A helical lysine of the phage protein Gp37/Gp68 stands out at this site, because the 88-residue starting minibinder engages its charge, its aliphatic stem and its backbone all at once.

Target: MIVCEPLLERIDLSPYLGDWVESVTVGGESGDEARLCEYDWILDIRRQCMEADVPFRFKQTGANFKKDGKLYRIPRKLQHVQARKANINTEKRTQDQLSGTYSET

Starting binder: DDNIKLVKARYVTYRDKDGNLKLVKIDIWVDRKPDGSHTFWVVANEVGPSGAQDLIDIVRVDLPPSQKSAKVTVEIGPGVTEIVEVKV

Co-folded model of the target and the binder:
């Protein structure tokens, strides 16, 4: 399992995402002095995980969170609530079982 | 540890610049402090077809012990706001 908490910059994990990786978990920095976490960085790791067929988990936003050009100050409990509401966690890819005509990533 | 609790949730709609109907869930959270003061967070999330909720806005208001309510303006979409009453 790879843990990116606190996530403080855009990261390229692709060299490390092999079959031995059970999952990747990402989250921002909590607390009054939290450094910035950008949603775009989280989504970029999610894309990398999906390309490598590694499950992705968004644990929490951090207290200082940027999304769609807007900055948010988020209290600890809501950091977790908002991450779950985003519903961006992924599982290992399921092969097309019925027709063999499409796939998911 | 935070003592933040959800006390109210409601849905509102608006039409965006393209005429598409948007659904927004407004949640009201409270931290009821021992000194009788309250902190509220009013949170707006856009609700997508998958049930995913995308954060639009979160607004904090702090009420002293003598204050039993406040009106809070929260963004629900680009240039669109909703007035929400929080009550102790």

That lysine is the target's Lys85, met by the binder's Asp27 and Gln53. Nearby, binder Trp29 and Trp41 cover a patch around target Leu78, while the binder's fourth strand runs past target Lys67, Lys70 and Tyr72. All structures and effects on binding here are computed, not measured. Each step modifies the best design so far, the parent.

## Step 1: Trp29

Changing the binder's tryptophan 29 to valine gives a predicted affinity far below the parent's. From the second strand, the indole lies against target Lys77, Leu78 and Val81. With valine the complex cannot be placed reliably, perhaps because so small a side chain leaves this patch uncovered.

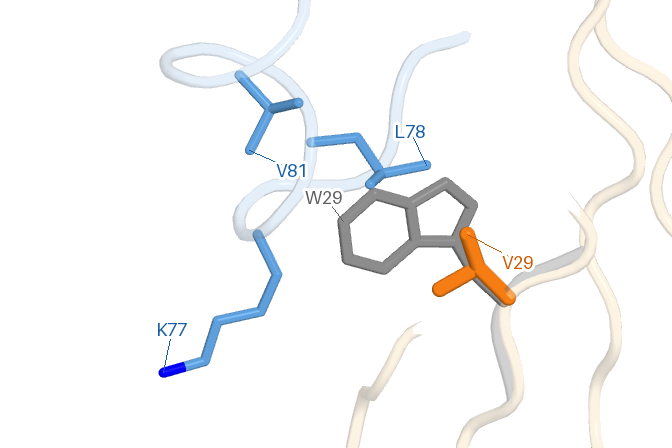
Tryptophan 29 to valine, with the old side chain gray, the new one orange, and target Lys77, Leu78 and Val81 blue. Here and below, any dashes link polar atoms that lie close in one sampled model; the text goes by what most predictions agree on, which may be fewer bonds.

## Step 2: Asp54

Given aspartate 54 to arginine, expected binding is greatly diminished. This fourth-strand aspartate only grazes target Lys67, and the variant has no dependable pose. A positive charge beside that lysine may be repelled.

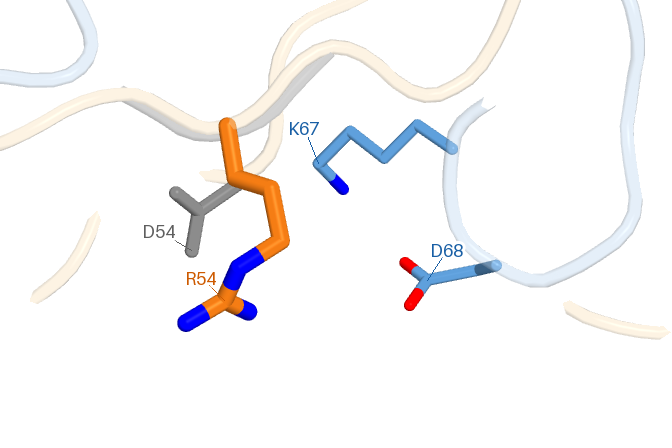
Aspartate 54 to arginine, overlaid on the parent's pose near target Lys67 and Asp68.

## Step 3: Asn45 and Glu75

Combining asparagine 45 to tyrosine with glutamate 75 to glutamine makes a much weaker predicted binder. In the parent, third-strand Asn45 hydrogen-bonds to target Gln82, and fifth-strand Glu75 forms a salt bridge with target Lys70. The variant's placement is uncertain, and neither substitution can be blamed individually.

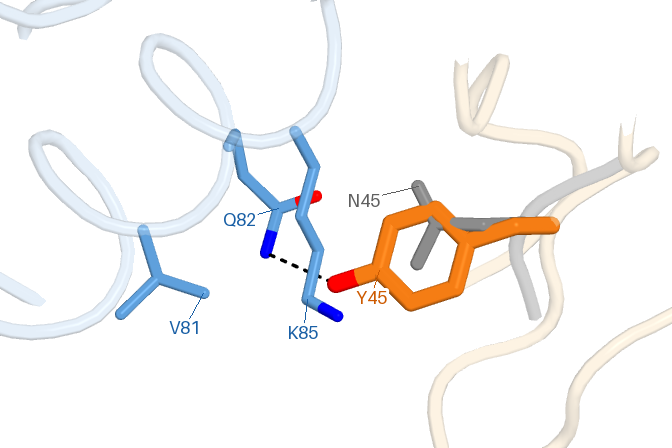
Asparagine 45 to tyrosine, with target Val81, Gln82 and Lys85.

## Step 4: Gln53

As a result of glutamine 53 to isoleucine, much predicted affinity is lost. This fourth-strand position keeps its packing and backbone pairing with target Lys85, but loses the side-chain hydrogen bond. The lysine's amino group apparently needs a polar partner here.

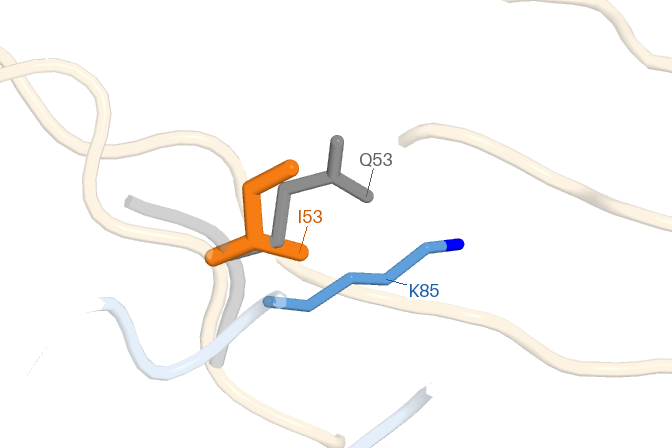
Glutamine 53 to isoleucine, beside target Lys85.

## Step 5: Asn45 and Asp54

Against the parent, asparagine 45 to glutamine plus aspartate 54 to arginine ranks far lower for computed binding. No trustworthy pose shows whether the longer amide still meets target Gln82. The arginine near target Lys67 is damaging by itself, so we learn little about the glutamine.

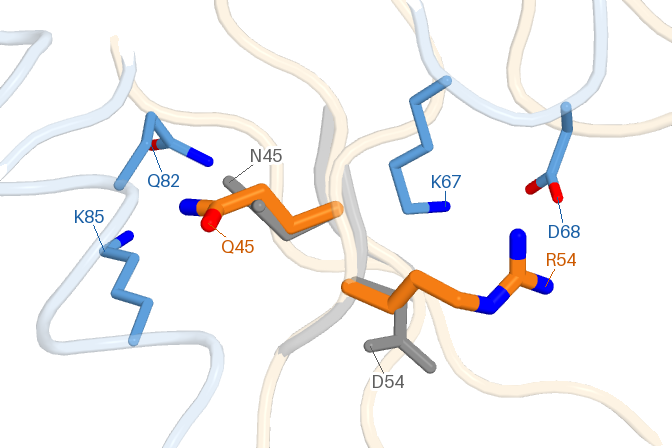
Asparagine 45 to glutamine and aspartate 54 to arginine, overlaid on the parent's pose with target Lys67, Asp68, Gln82 and Lys85.

## Step 6: Trp29 and Val43

With tryptophan 29 to isoleucine and valine 43 to lysine, modelled recognition of the target is far poorer. Third-strand Val43 only brushes target Leu78 and Gln82 in the parent, and the variant finds no clear docking position. Removing the indole, putting a charge beside the leucine, or both could be responsible.

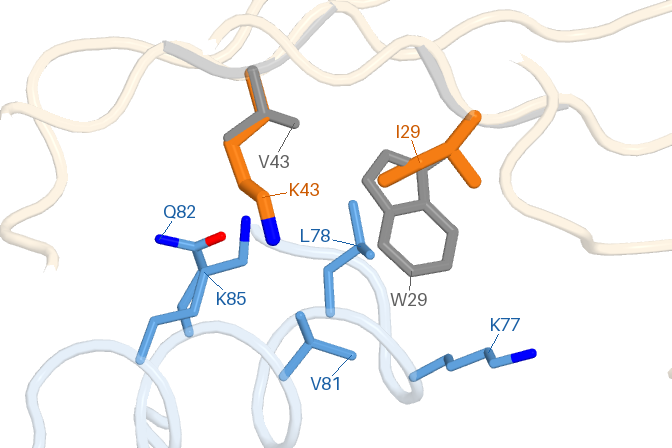
Tryptophan 29 to isoleucine and valine 43 to lysine, overlaid on the parent's pose with target Lys77, Leu78, Val81 and Gln82.

## Step 7: Asp54

For aspartate 54 to lysine, computed affinity is far lower than the parent's. The binding geometry is unresolved, but lysine and arginine now give the same result near target Lys67, which points to their shared positive charge.

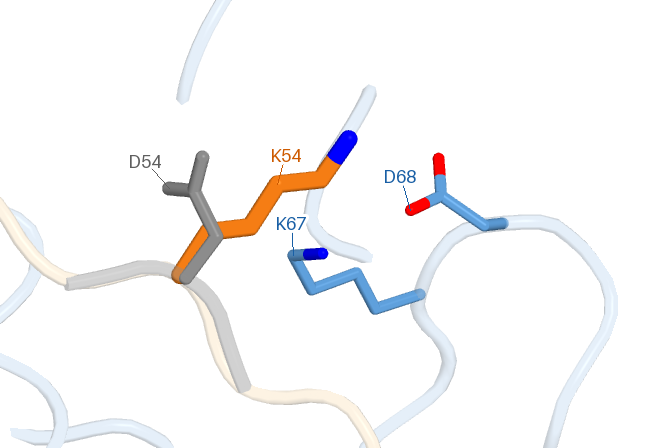
Aspartate 54 to lysine, overlaid on the parent's pose near target Lys67 and Asp68.

## Step 8: Asn45

Given asparagine 45 to histidine, binding is expected to fall sharply. The small amide that hydrogen-bonds to target Gln82 is gone, and no convincing pose remains. Histidine can also hydrogen-bond, so the difficulty may be its size or geometry.

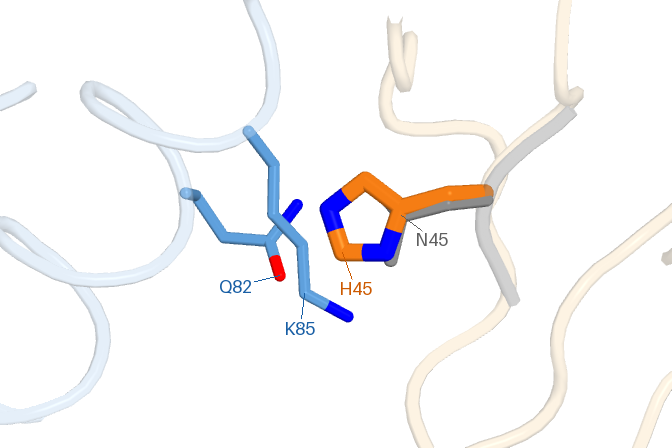
Asparagine 45 to histidine, overlaid on the parent's pose with target Gln82 and Lys85.

## Step 9: Ile58

The isoleucine 58 to lysine variant is predicted to be a far weaker binder. On the fourth strand, Ile58 rests against target Tyr72, whereas the variant cannot be positioned with confidence. A positive charge probably suits neither that nonpolar contact nor the basic surface around it.

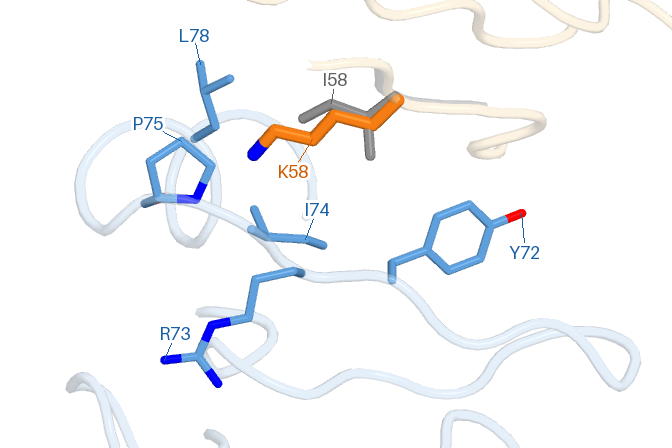
Isoleucine 58 to lysine, overlaid on the parent's pose with target Tyr72, Arg73, Ile74 and Leu78.

## Step 10: Trp41 and Ala52

Tryptophan 41 to leucine together with alanine 52 to tryptophan costs a great deal of predicted affinity. Third-strand Trp41 covers target Pro75 and Leu78, while fourth-strand Ala52 skims target Lys85, Ala86 and Asn87. Lost packing and new crowding are both plausible, but there is no reliable pose to distinguish them.

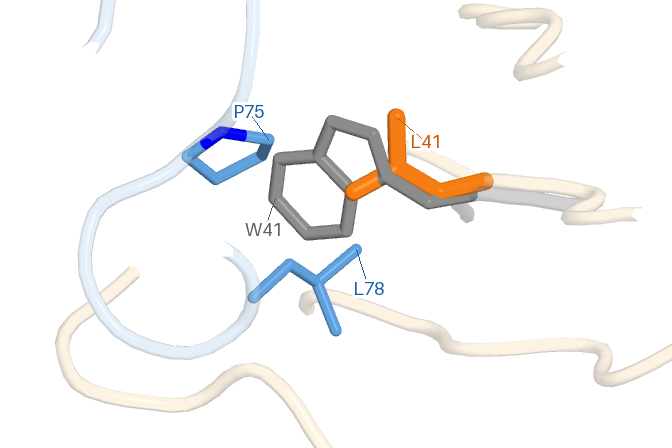
Tryptophan 41 to leucine, with target Pro75 and Leu78.

## Step 11: Trp29

Compared with the parent, tryptophan 29 to methionine ranks far lower for modelled binding. Methionine keeps target Leu78 but gives up Lys77 and Val81, and binder Gln53 loses its side-chain hydrogen bond to target Lys85. A flexible hydrophobic chain seems a poor replacement for a flat ring.

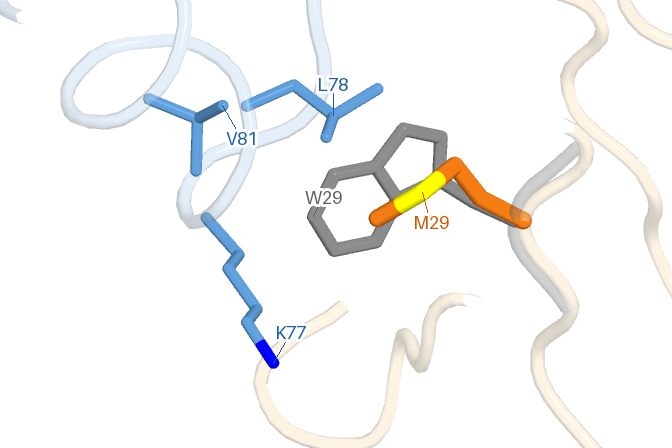
Tryptophan 29 to methionine, with target Lys77, Leu78 and Val81.

## Step 12: Ile58

In the isoleucine 58 to tryptophan variant, predicted recognition is much poorer. No well-defined complex emerges, possibly because a rigid indole is too bulky for the space isoleucine occupies beside target Tyr72.

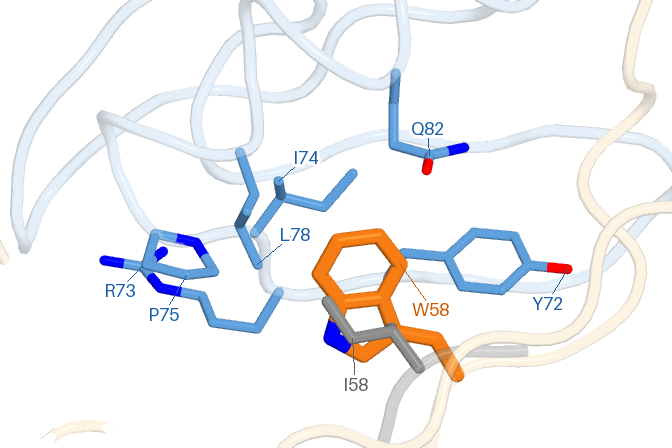
Isoleucine 58 to tryptophan, with target Tyr72, Ile74, Leu78 and Gln82.

## Step 13: Ile58

With isoleucine 58 to valine, computed affinity is lower than the parent's. Valine still touches target Tyr72, so the contacts do not explain the drop. Being one carbon smaller, it may fill the space less well.

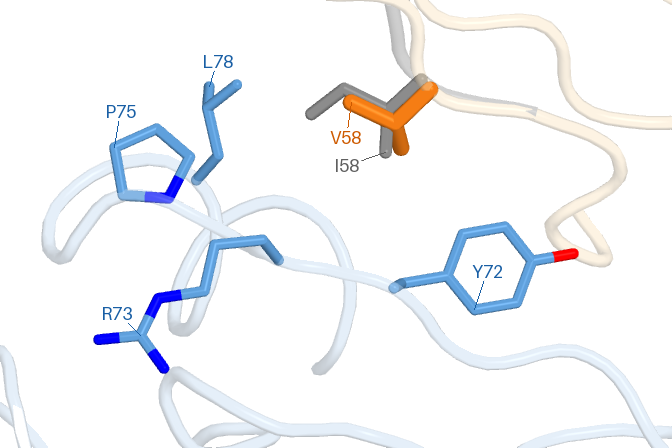
Isoleucine 58 to valine, with target Tyr72, Arg73, Pro75 and Leu78.

## Step 14: Gln53 and Ile56

Given glutamine 53 to glutamate and isoleucine 56 to threonine, expected binding is improved. Glu53 keeps the packing and backbone pairing with target Lys85, and turns the side-chain hydrogen bond into a salt bridge. Along the same strand, Thr56 preserves the backbone hydrogen bonding with target Lys70 and Tyr72.

Between them, binder Leu55 now leans on target Lys67, and binder Asp54 forms a salt bridge with that lysine, though it also nears the like-charged target Asp68. Better charge pairing is an attractive explanation, but neither substitution is tested alone. Both are carried forward as the new parent.

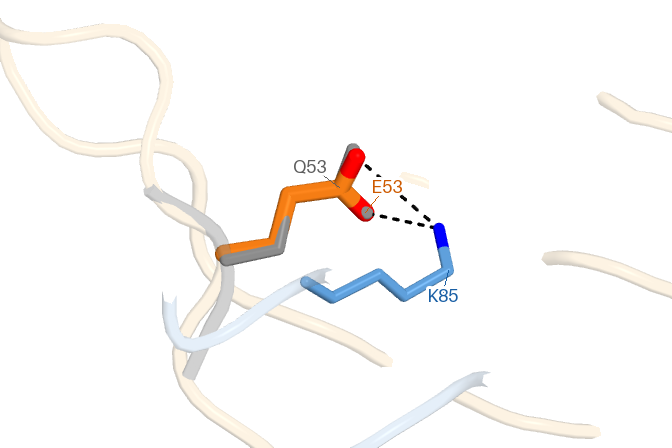
Glutamine 53 to glutamate, beside target Lys85.

## Step 15: Ile58

The isoleucine 58 to methionine variant is a stronger predicted binder than the parent. Isoleucine in this parent contacts target Tyr72 and Ile74, and methionine keeps both while extending to Leu78. Its unbranched chain probably supplies reach without lysine's charge or tryptophan's bulk. Met58 joins the parent.

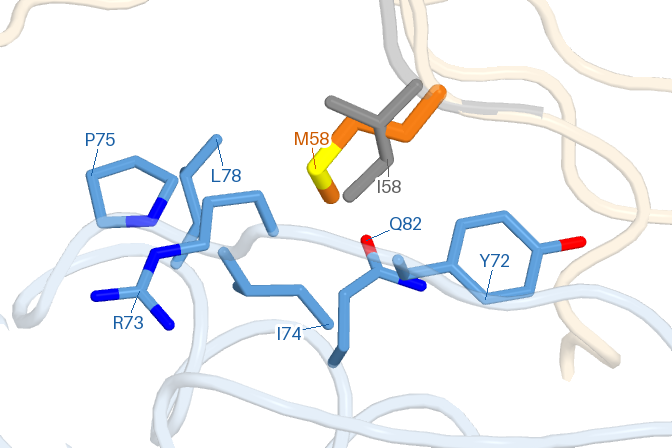
Isoleucine 58 to methionine, with target Tyr72, Ile74, Pro75 and Leu78.

## Step 16: Trp29

As a result of tryptophan 29 to valine in this parent, predicted affinity drops steeply. Valine retains only target Leu78, losing Lys77 and Val81. Binder Ile4 now settles against Lys77, but neither that nor the accepted substitutions appear to make up for the missing ring.

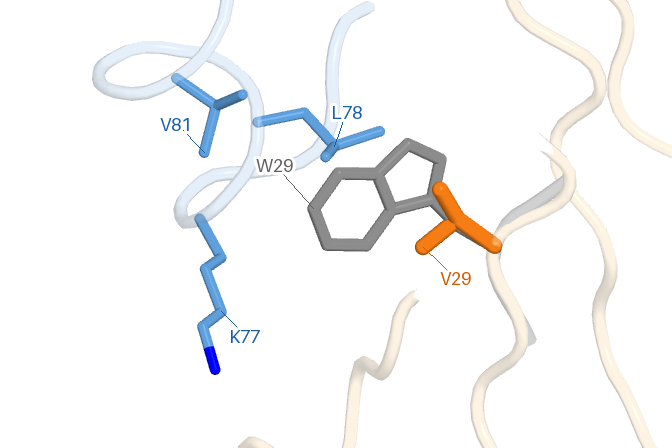
Tryptophan 29 to valine, with target Lys77, Leu78 and Val81.

## Step 17: Asp27 and Trp29

Aspartate 27 to glutamate with tryptophan 29 to tyrosine ranks about level with the parent for computed binding. On the second strand, Glu27 maintains the salt bridge to target Lys85. Tyr29 contacts only target Leu78, and binder Asn45 loses its hydrogen bond to target Gln82.

Valine and methionine show the same reduced packing at position 29 and fare far worse, so contacts alone do not explain this. An aromatic ring may be what matters, or Glu27 may compensate. The parent is retained.

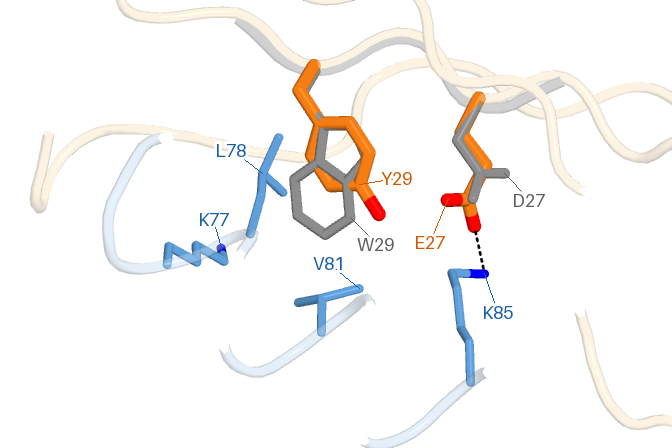
Aspartate 27 to glutamate and tryptophan 29 to tyrosine, with target Lys77, Leu78, Val81 and Lys85.

## Step 18: Lys5

In the lysine 5 to glutamate variant, modelled recognition is about equal to the parent's. Neither side chain at this first-strand position makes persistent contact with the target, which presumably explains why reversing the charge does so little. The substitution is not kept.

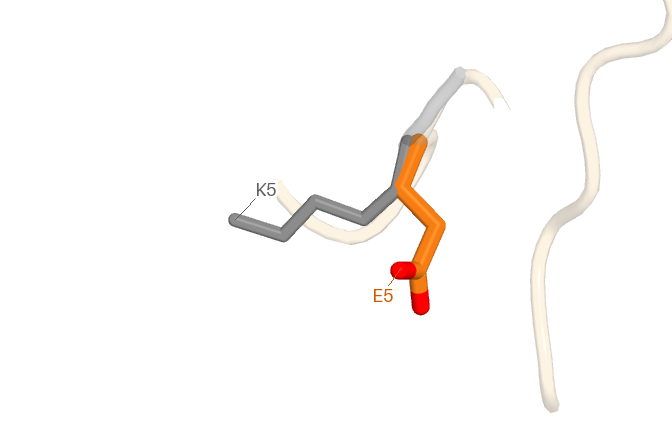
Lysine 5 to glutamate, with no target residue near enough to draw.

## What the target asks of a binder

The best design comes from step 15 and carries glutamine 53 to glutamate, isoleucine 56 to threonine and isoleucine 58 to methionine. It is predicted to bind far better than the start, with a confidently modelled interface.

Final binder: DDNIKLVKARYVTYRDKDGNLKLVKIDIWVDRKPDGSHTFWVVANEVGPSGAEDLTDMVRVDLPPSQKSAKVTVEIGPGVTEIVEVKV

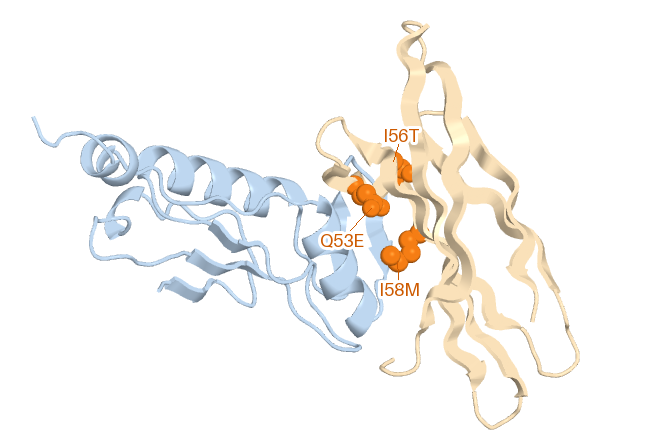
The final complex, with the target pale blue, the binder pale orange and the side chains that differ from the start as orange spheres.

The predictions favor a hydrophobic cover around target Leu78, built from binder Trp29, Trp41 and Met58. Position 29 seems to need an aromatic ring, since every aliphatic replacement fares badly and tyrosine holds level, at least alongside Glu27. Position 58 does best with a long, flexible, nonpolar side chain, and worse with a shorter, positively charged or much bulkier one. Trp41 looks worth keeping, although it is never changed alone.

Around that patch, the predictions favor acids facing the target's lysines: binder Asp27 and Glu53 at Lys85, Asp54 at Lys67, and Asp57 and Glu75 at Lys70. Backbone hydrogen bonds along the fourth strand complete the arrangement, while an extra acid away from the interface brings no apparent gain. They argue against a positive charge at binder position 54, a nonpolar side chain at 53, and a ring in place of the small amide at 45.